# A nanobody against a cyanobacterial tetratricopeptide repeat protein

A glutamate on one of the target's helices marked this site, taking hydrogen bonds directly from the backbone of the nanobody's third binding loop, CDR3. The target was a tetratricopeptide repeat domain protein from Cyanobacteriota.

Target sequence: MELVDQAVLARQRGDAKAMREFSRAAFAQERAAADLVANQLDLEPTRSVLHRSAAVLALECTELREAERLIGRALAGNPPDDIVDELRDLLLEEIYSQRQAIR

Starting nanobody sequence: QLQLQESGPGLVKPSETLSLTCTVSGGSISSRFFSLGWIRQPPGKGLEWIGDIDYSRSTNYNPSLENRVTISVDTSKNQFSLKLSSVTAADTAVYYCARIFRPYSSDELFYVRGQGTLVTVSS

The predicted pose of the binder on its target:
Amino acid sequence: MELVDQAVLARQRGDAKAMREFSRAAFAQERAAADLVANQLDLEPTRSVLHRSAAVLALECTELREAERLIGRALAGNPPDDIVDELRDLLLEEIYSQRQAIR
Amino acid sequence: QLQLQESGPGLVKPSETLSLTCTVSGGSISSRFFSLGWIRQPPGKGLEWIGDIDYSRSTNYNPSLENRVTISVDTSKNQFSLKLSSVTAADTAVYYCARIFRPYSSDELFYVRGQGTLVTVSS
């Protein structure tokens, strides 16, 4: 509830800069969690779900390279099959699709 | 940049159904990773999460409201809606539509919301 409360407080002030900073704080927290388990390849599904979650927030912050890095790091481990599919969809639909559409 | 805009009547009579629509622009509402939902703020009170609906049409509703809430999606119009039945004066609030994400490491919702619309329940 704290992130919801903080996002509302920033919106009430009419401050788009504060909202952007709040979004980056959420991303930083989630990335830090993914980083803690990055080398624990047997810690599934937690490792893969944390990476997916951090990648989604990276995309919210328009950090496309960070999202790609997090997805790639998750895929290089042992993600369960359903999470592999989700990671691939996130990569193709949110990051890669623009490049395919241009070609 | 994704934008959300609430629309609907600003005045609703007691016992009737409050009906709001959210129109999304600057991106698709079809996402496997985000849900679509509604939040409200009664005058002088804090924010209250009403509910959300995900890609698979699975819904989560605030238990205090769940018997009166319906959230639905129209992907062809890039819109989603709220219906709140049997309203009373206690349902007077600013209503916000939102695109919601639940980070794995946190109980807190992350969301982007519209500017909000005041709905007054009055005779």
């Amino acid at each position: 509830m704290e992130l919801v409360d903080q996002a509302v407080l920033a919106r009430q002030r009419g401050d788009a800069k504060a909202m952007r900073e709040f979004s980056r704080a959420a991303f930083a927290q989630e990335r830090a969690a993914a980083d803690l388990v990055a080398n624990q390849l047997d810690l599934e599904p937690t490792r893969s779900v944390l990476h997916r979650s951090a990648a989604v927030l990276a995309l919210e912050c328009t950090e496309l390279r960070e999202a790609e890095r997090l997805i790639g790091r998750a895929l290089a481990g042992n993600p369960p099959d359903d999470i592999v599919d989700e990671l691939r969809d996130l990569l193709l639909e949110e990051i890669y699709s623009q490049r395919q559409a241009i070609r | 940049q994704l934008q959300l805009q609430e629309s609907g009547p600003g005045l609703v009579k007691p016992s009737e159904t409050l009906s709001l629509t959210c129109t999304v622009s600057g991106g698709s509402i079809s996402s496997r990773f985000f849900s679509l939902g509604w939040i409200r703020q009664p005058p002088g009170k804090g924010l209250e999460w009403i509910g959300d609906i995900d890609y698979s049409r699975s819904t989560n509703y605030n238990p205090s409201l769940e018997n009166r809430v319906t959230i639905s999606v129209d992907t062809s119009k890039n819109q989603f809606s709220l219906k709140l039945s049997s309203v009373t004066a206690a349902d007077t609030a600013v209503y916000y539509c939102a695109r919601i994400f639940r980070p794995y490491s946190s109980d807190e919702l992350f969301y982007v919301r519209g500017q909000g619309t005041l709905v007054t329940v009055s005779s």

All structures and effects on binding came from computer modelling, and none was measured. Residues were numbered sequentially along each chain, without an antibody numbering scheme.

That glutamate was Glu30, and its partners were the binder's Tyr104 and Ser105. Nearby, the target offered a hydrophobic surface made of Val49, Leu50, Val56, Leu57 and Leu90. The binder covered it with Phe33 and Phe34 from CDR1 and with Phe101, Pro103, Tyr104 and Phe110 from CDR3. Salt bridges joined binder Arg32 to target Asp89 and binder Arg99 to target Glu60.

## CDR3 against the target's helices

The first candidate, Tyr104Asp/Glu108Leu, was a far poorer predicted binder than the start. Binder Tyr104 had rested against target Val49 and Leu50, with backbone hydrogen bonds to Glu30 and Ser53, while binder Glu108 had no steady partner. After the replacements, the nanobody could not be placed reliably on the target. Aspartate would remove a broad ring and bring a negative charge near target Glu30, a plausible penalty, although the leucine may also have contributed.

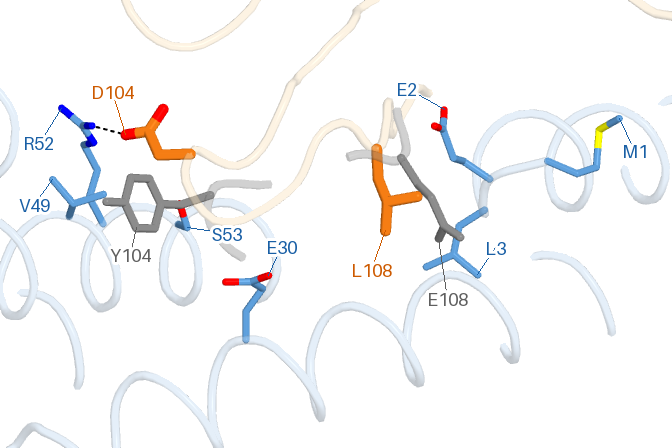
Tyr104Asp/Glu108Leu near target Leu3, Glu30, Val49 and Ser53, with old side chains in gray, new ones in orange and target residues in blue. Here and below, any dashes link polar atoms that lie close in one sampled model; the text follows the consensus of the predictions, so the two can differ.

With Phe101Asn/Tyr104Trp, the modelled interaction got much weaker than that of the start. Binder Phe101 had lain across target Ser53, Val56 and Leu57, and no dependable arrangement emerged for the variant. A small polar amide was probably a poor cover for that patch, and tryptophan may have been too bulky for the tyrosine's place.

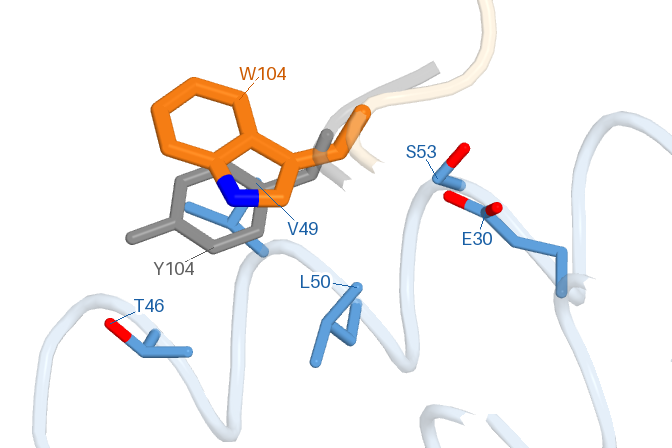
Tyr104Trp beside target Glu30, Thr46, Val49, Leu50 and Ser53.

Tyr104Ile/Glu108Phe gave a poorer predicted binder than the start. Isoleucine kept hydrophobic character for target Val49 and Leu50, but a short, branched side chain cannot reproduce a flat ring. Shape may therefore have mattered, though the new contacts were too uncertain to show this or to reveal the phenylalanine's role.

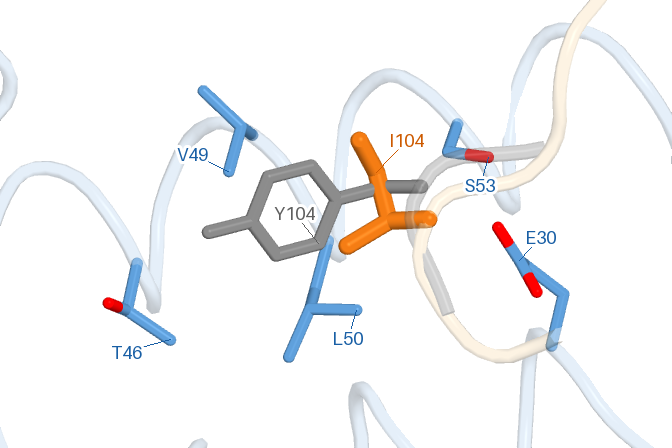
Tyr104Ile with target Glu30, Val49, Leu50 and Ser53 around it.

Tyr104Gln/Glu108Leu also weakened the modelled interaction relative to the start. The tyrosine's packing surface was gone, and the complex again had no trustworthy geometry. This candidate differed from the first only at binder position 104 and lost less, consistent with a neutral amide being easier to accommodate near target Glu30 than another acid.

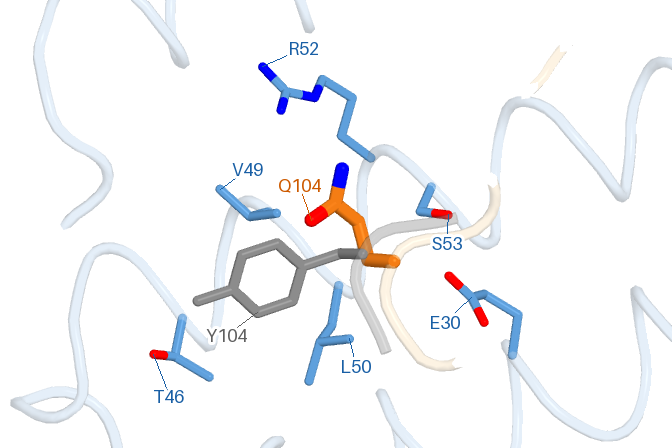
Tyr104Gln among target Glu30, Thr46, Val49, Leu50, Arg52 and Ser53.

Next came Glu108Leu/Tyr111Gln, a much poorer predicted binder than the start. Binder Tyr111 had only grazed target Met19, and binder Glu108 had held no lasting contact, so the old contacts did not explain why the variant lacked a reliable placement. Every candidate containing Glu108Leu fared badly, but that replacement was never tried alone.

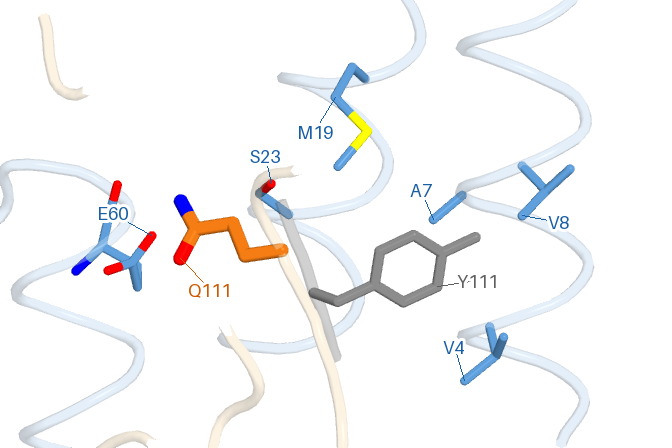
Tyr111Gln, overlaid on the earlier design's pose, with target Val4, Ala7, Met19, Ser23 and Glu60.

Under Phe101Glu/Ser105Asn, the modelled interaction became far weaker than the start's. Binder Ser105 had hydrogen-bonded to target Glu30 through both backbone and side chain, an arrangement that the longer asparagine might disturb. Glutamate at binder position 101 would meanwhile put a charge against target Val56 and Leu57. Either could have been costly, and the variant's structure was too uncertain to decide between them.

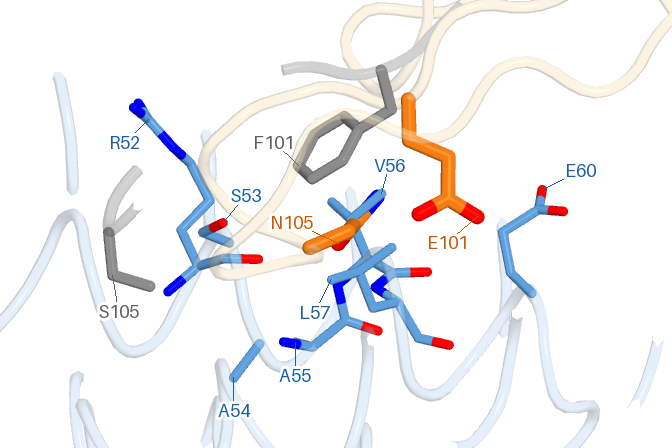
Phe101Glu/Ser105Asn, superimposed on the earlier pose, with target Arg52, Ser53, Val56, Leu57 and Glu60.

## CDR1 and the middle of CDR3

The candidate Phe33Val/Ser106Arg was a poorer predicted binder than the start, which remained the best design so far. Binder Phe33 had covered target Val56 and Leu90, whereas the smaller valine met target Glu86. Binder Ser106 had only brushed target Gln29, and the arginine hydrogen-bonded to it and leaned on Ala26. The nanobody shifted: its Phe34 and Arg99 left target Glu60 for Leu90 and Glu94, respectively, and its Leu109 reached target Ala7. These gains apparently did not repay what was lost.

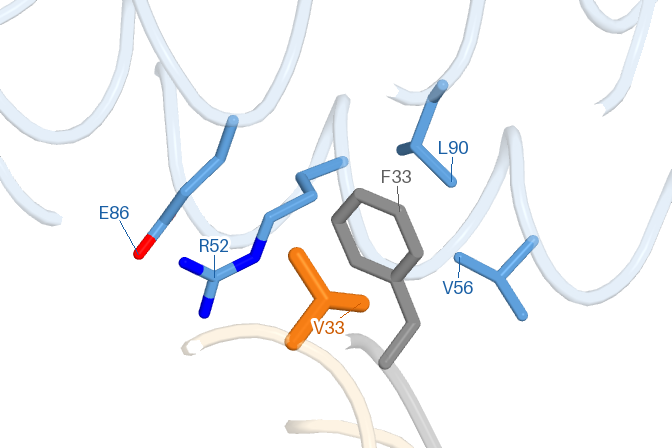
Phe33Val facing target Arg52, Val56, Glu86 and Leu90.

Ser31Tyr/Pro103Met made the modelled interaction much stronger than the start's. Binder Ser31 had lacked a stable contact, but tyrosine lay against target Glu94 and hydrogen-bonded to it. Binder Pro103 had touched target Leu57, while methionine settled against Ala26, Gln29 and Glu30 on another target helix. In the shifted complex, binder Ser105 and Ser106 gained hydrogen bonds to target Gln29, and binder Tyr104 reached target Thr46 while giving up its backbone bond to Ser53.

Methionine offers a longer, flexible side chain and lifts proline's restriction on the backbone, which may have let CDR3 fit more closely. Neither replacement could be credited separately, however. Both were carried forward in the new best design so far.

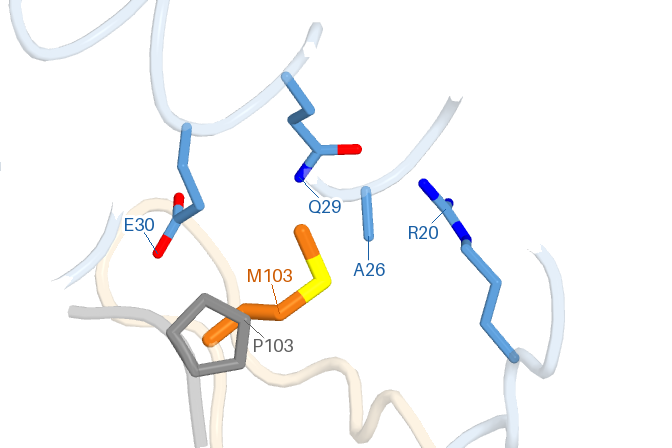
Pro103Met beside target Arg20, Ala26, Gln29 and Glu30, with the old binder overlaid on the new pose.

## The target's short strand and the polar contacts

Arg32Lys/Tyr111Asp produced a far poorer predicted binder than this new design. Binder Tyr111 had by now been lying along target Met19, Arg20 and Glu21, with a backbone-to-backbone hydrogen bond to Arg20 in a short modelled strand. Aspartate would offer little packing there and might repel target Glu21. Lysine kept the charge of binder Arg32, but not the forked end that suits a salt bridge to target Asp89. No credible placement was obtained to test either explanation.

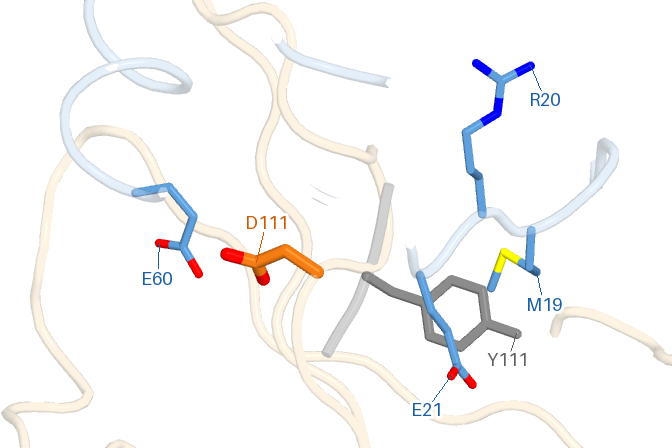
Tyr111Asp, laid over the earlier pose, with target Met19, Arg20, Glu21 and Glu60.

After Phe34His/Ser105Arg, the modelled interaction was much weaker than in the best design so far. Histidine kept none of binder Phe34's steady packing against target Val56 and Glu60. Arginine rested on target Ala33 in place of the serine's hydrogen bonds to Gln29 and Glu30. As the nanobody moved, its Ser106 and Glu108 also lost their bonds to target Gln29, and its Phe101 traded target Ser53 for Glu60. A more polar ring and an oversized side chain may each have unsettled a close fit.

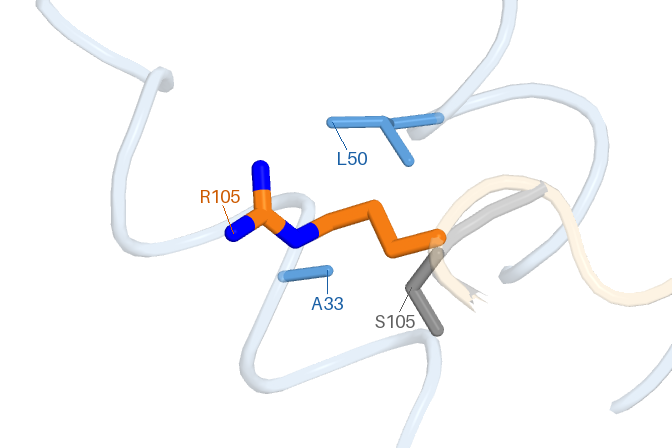
Ser105Arg near target Ala33 and Leu50, with the old binder superimposed on the new pose.

Ile100Val/Ser105Gly was likewise a much poorer predicted binder than the best design so far. Valine lost binder Ile100's faint touch on target Met19. Glycine kept the backbone bond to target Glu30 but had no hydroxyl for the side-chain bonds to Gln29 and Glu30. The complex shifted, and although binder Tyr111 gained target Leu9, several links to the strand disappeared: binder Trp49 with target Met19, binder Glu108 with target Arg20, and binder Leu109 with the backbone of target Ala18. Trimming only a few atoms seemed to have loosened the loop well beyond the edited positions.

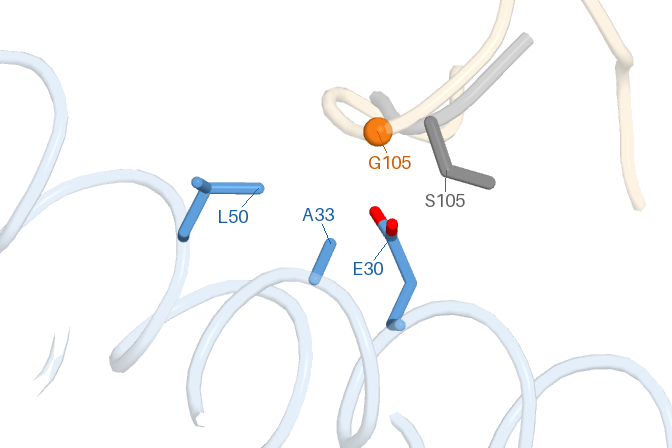
Ser105Gly with target Glu30, Ala33 and Leu50, the old binder being overlaid on the new pose.

For Met103Phe/Tyr111Asp, the modelled interaction got far weaker than in the best design so far. Binder Met103 had fitted against target Ala26, Gln29 and Glu30, where a rigid ring might be harder to accommodate, and aspartate again removed the aromatic cover from the strand. The new contacts could not be established. Both candidates with Tyr111Asp had lost heavily, which cast suspicion on it without isolating it.

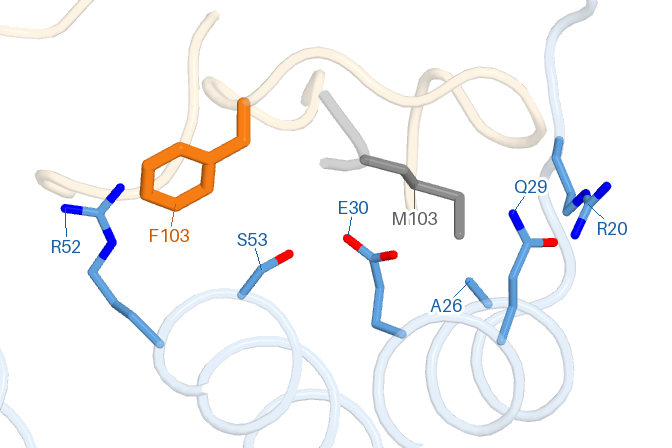
Met103Phe, placed on the earlier pose, among target Arg20, Ala26, Gln29, Glu30, Arg52 and Ser53.

## The edge of CDR1 and the far side of CDR3

Tyr31Ser/Asp107Pro yielded a far poorer predicted binder than the best design so far. Serine gave up the tyrosine's contact with target Glu94, and proline lost binder Asp107's marginal contact with target Arg11 and Lys17. The nanobody adopted a different orientation altogether. Proline may have forced an unsuitable bend into CDR3, but its effect could not be separated from the loss of the tyrosine.

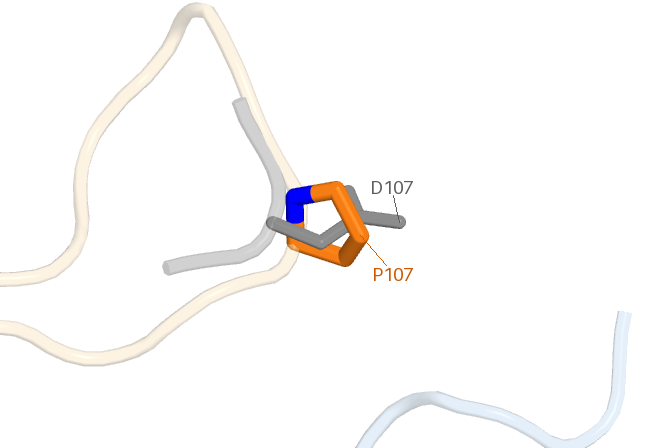
Asp107Pro, with the old binder overlaid on the new pose and no target residue near enough to be drawn.

Tyr31Asp/Tyr111Phe was a better predicted binder than the best design so far and took its place, so both replacements were kept. Aspartate at binder position 31 made no steady contact, leaving the tyrosine's former partner, target Glu94. Phenylalanine preserved the packing along target Met19, Arg20 and Glu21, together with the backbone bond to Arg20. Elsewhere, binder Met103 reached target Arg20, while target Lys17 gained a salt bridge from binder Asp107 and packing from binder Leu109.

A closer fit around the strand may have explained the gain, whichever replacement caused it. In this combination, neither the ring at binder position 31 nor the hydroxyl at 111 was needed.

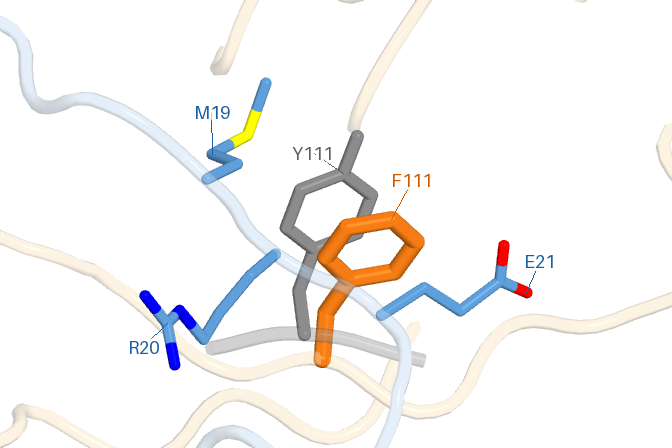
Tyr111Phe alongside target Met19, Arg20 and Glu21.

## The aromatic rings over the hydrophobic surface

With Arg102Asn/Tyr104Phe, the modelled interaction became much weaker than in the updated design. Binder Arg102 had only skimmed target Lys17 and Ser53. Binder Tyr104 had nestled among target Arg11, Thr46, Val49 and Leu50, with backbone hydrogen bonds to Arg11 and Glu30. The variant kept the ring yet could not be positioned with any certainty. The hydroxyl may have mattered, or the arginine may have supported the loop's shape, and the contacts did not settle which.

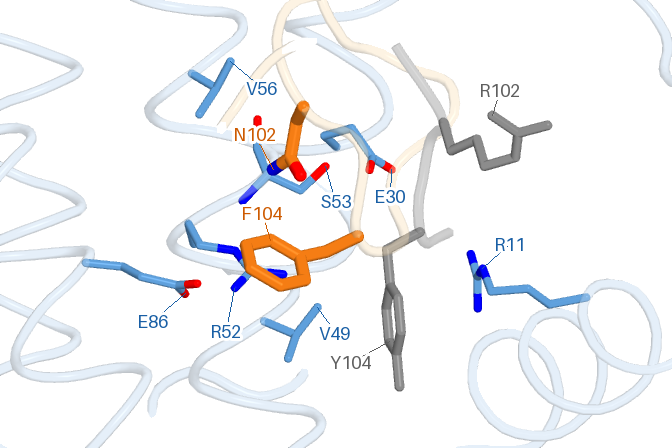
Arg102Asn/Tyr104Phe, overlaid on the earlier pose, with target Arg11, Glu30, Val49, Arg52 and Ser53.

Phe33Met/Phe101Trp was a far poorer predicted binder than the best design so far. Binder Phe33 had contacted target Arg52, Val56 and Leu90, whereas methionine met Val56, Leu59 and Glu94. At binder position 101, tryptophan kept target Leu57 but exchanged Ser53 and Val56 for Glu60. The nanobody sat differently on the target. Both new side chains were hydrophobic, which suggested that this surface also selected for size and shape.

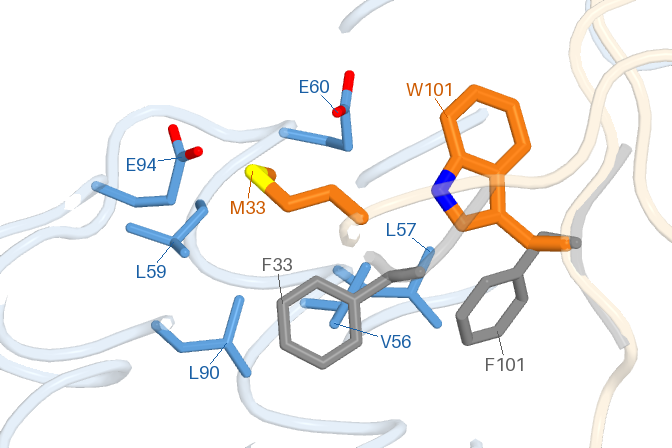
Phe33Met/Phe101Trp near target Val56, Leu57, Leu59, Glu60, Leu90 and Glu94, with the old binder laid over the new pose.

## The interface as a whole

The best design overall carried Ser31Asp/Pro103Met/Tyr111Phe relative to the start. It was a far better predicted binder than the start, and its interface was modelled with confidence.

Final nanobody sequence: QLQLQESGPGLVKPSETLSLTCTVSGGSISDRFFSLGWIRQPPGKGLEWIGDIDYSRSTNYNPSLENRVTISVDTSKNQFSLKLSSVTAADTAVYYCARIFRMYSSDELFFVRGQGTLVTVSS

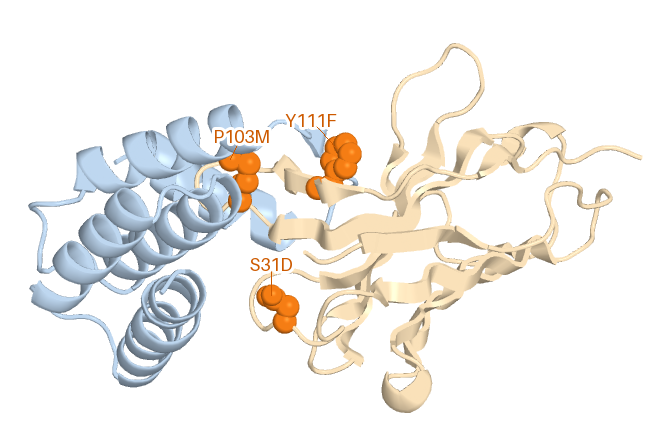
The whole final complex, with the target in pale blue, the binder in pale orange and the side chains changed by Ser31Asp/Pro103Met/Tyr111Phe as orange spheres.

The predictions favored phenylalanines at binder positions 33, 34, 101 and 110 over the target surface around Val56 and Leu57, flanked by binder Arg32 and Arg99 pairing with target Asp89 and Glu60. Around target Gln29 and Glu30, they favored a flexible methionine at binder position 103, tyrosine at 104 and small hydrogen-bonding serines at 105 and 106. Along the target's strand, they favored backbone pairing through binder Leu109 and an aromatic residue at 111, with binder Ile39 and Trp49 of the framework against target Met19. Binder Asp107, Glu108 and Arg113 complemented the charges of target Lys17, Arg20 and Glu21.

Because replacements came in pairs and some of these positions were never varied, individual preferences remained inferences. The candidates that the predictions disfavored put acids in place of the packed rings at binder positions 101, 104 or 111, reshaped the rings over the hydrophobic surface, exchanged the serine at 105, put a hydrophobic residue at 108 or introduced proline at 107. What they favored was a binder with well-fitted rings on the target's helices and a CDR3 able to reach both target Glu30 and the neighbouring strand.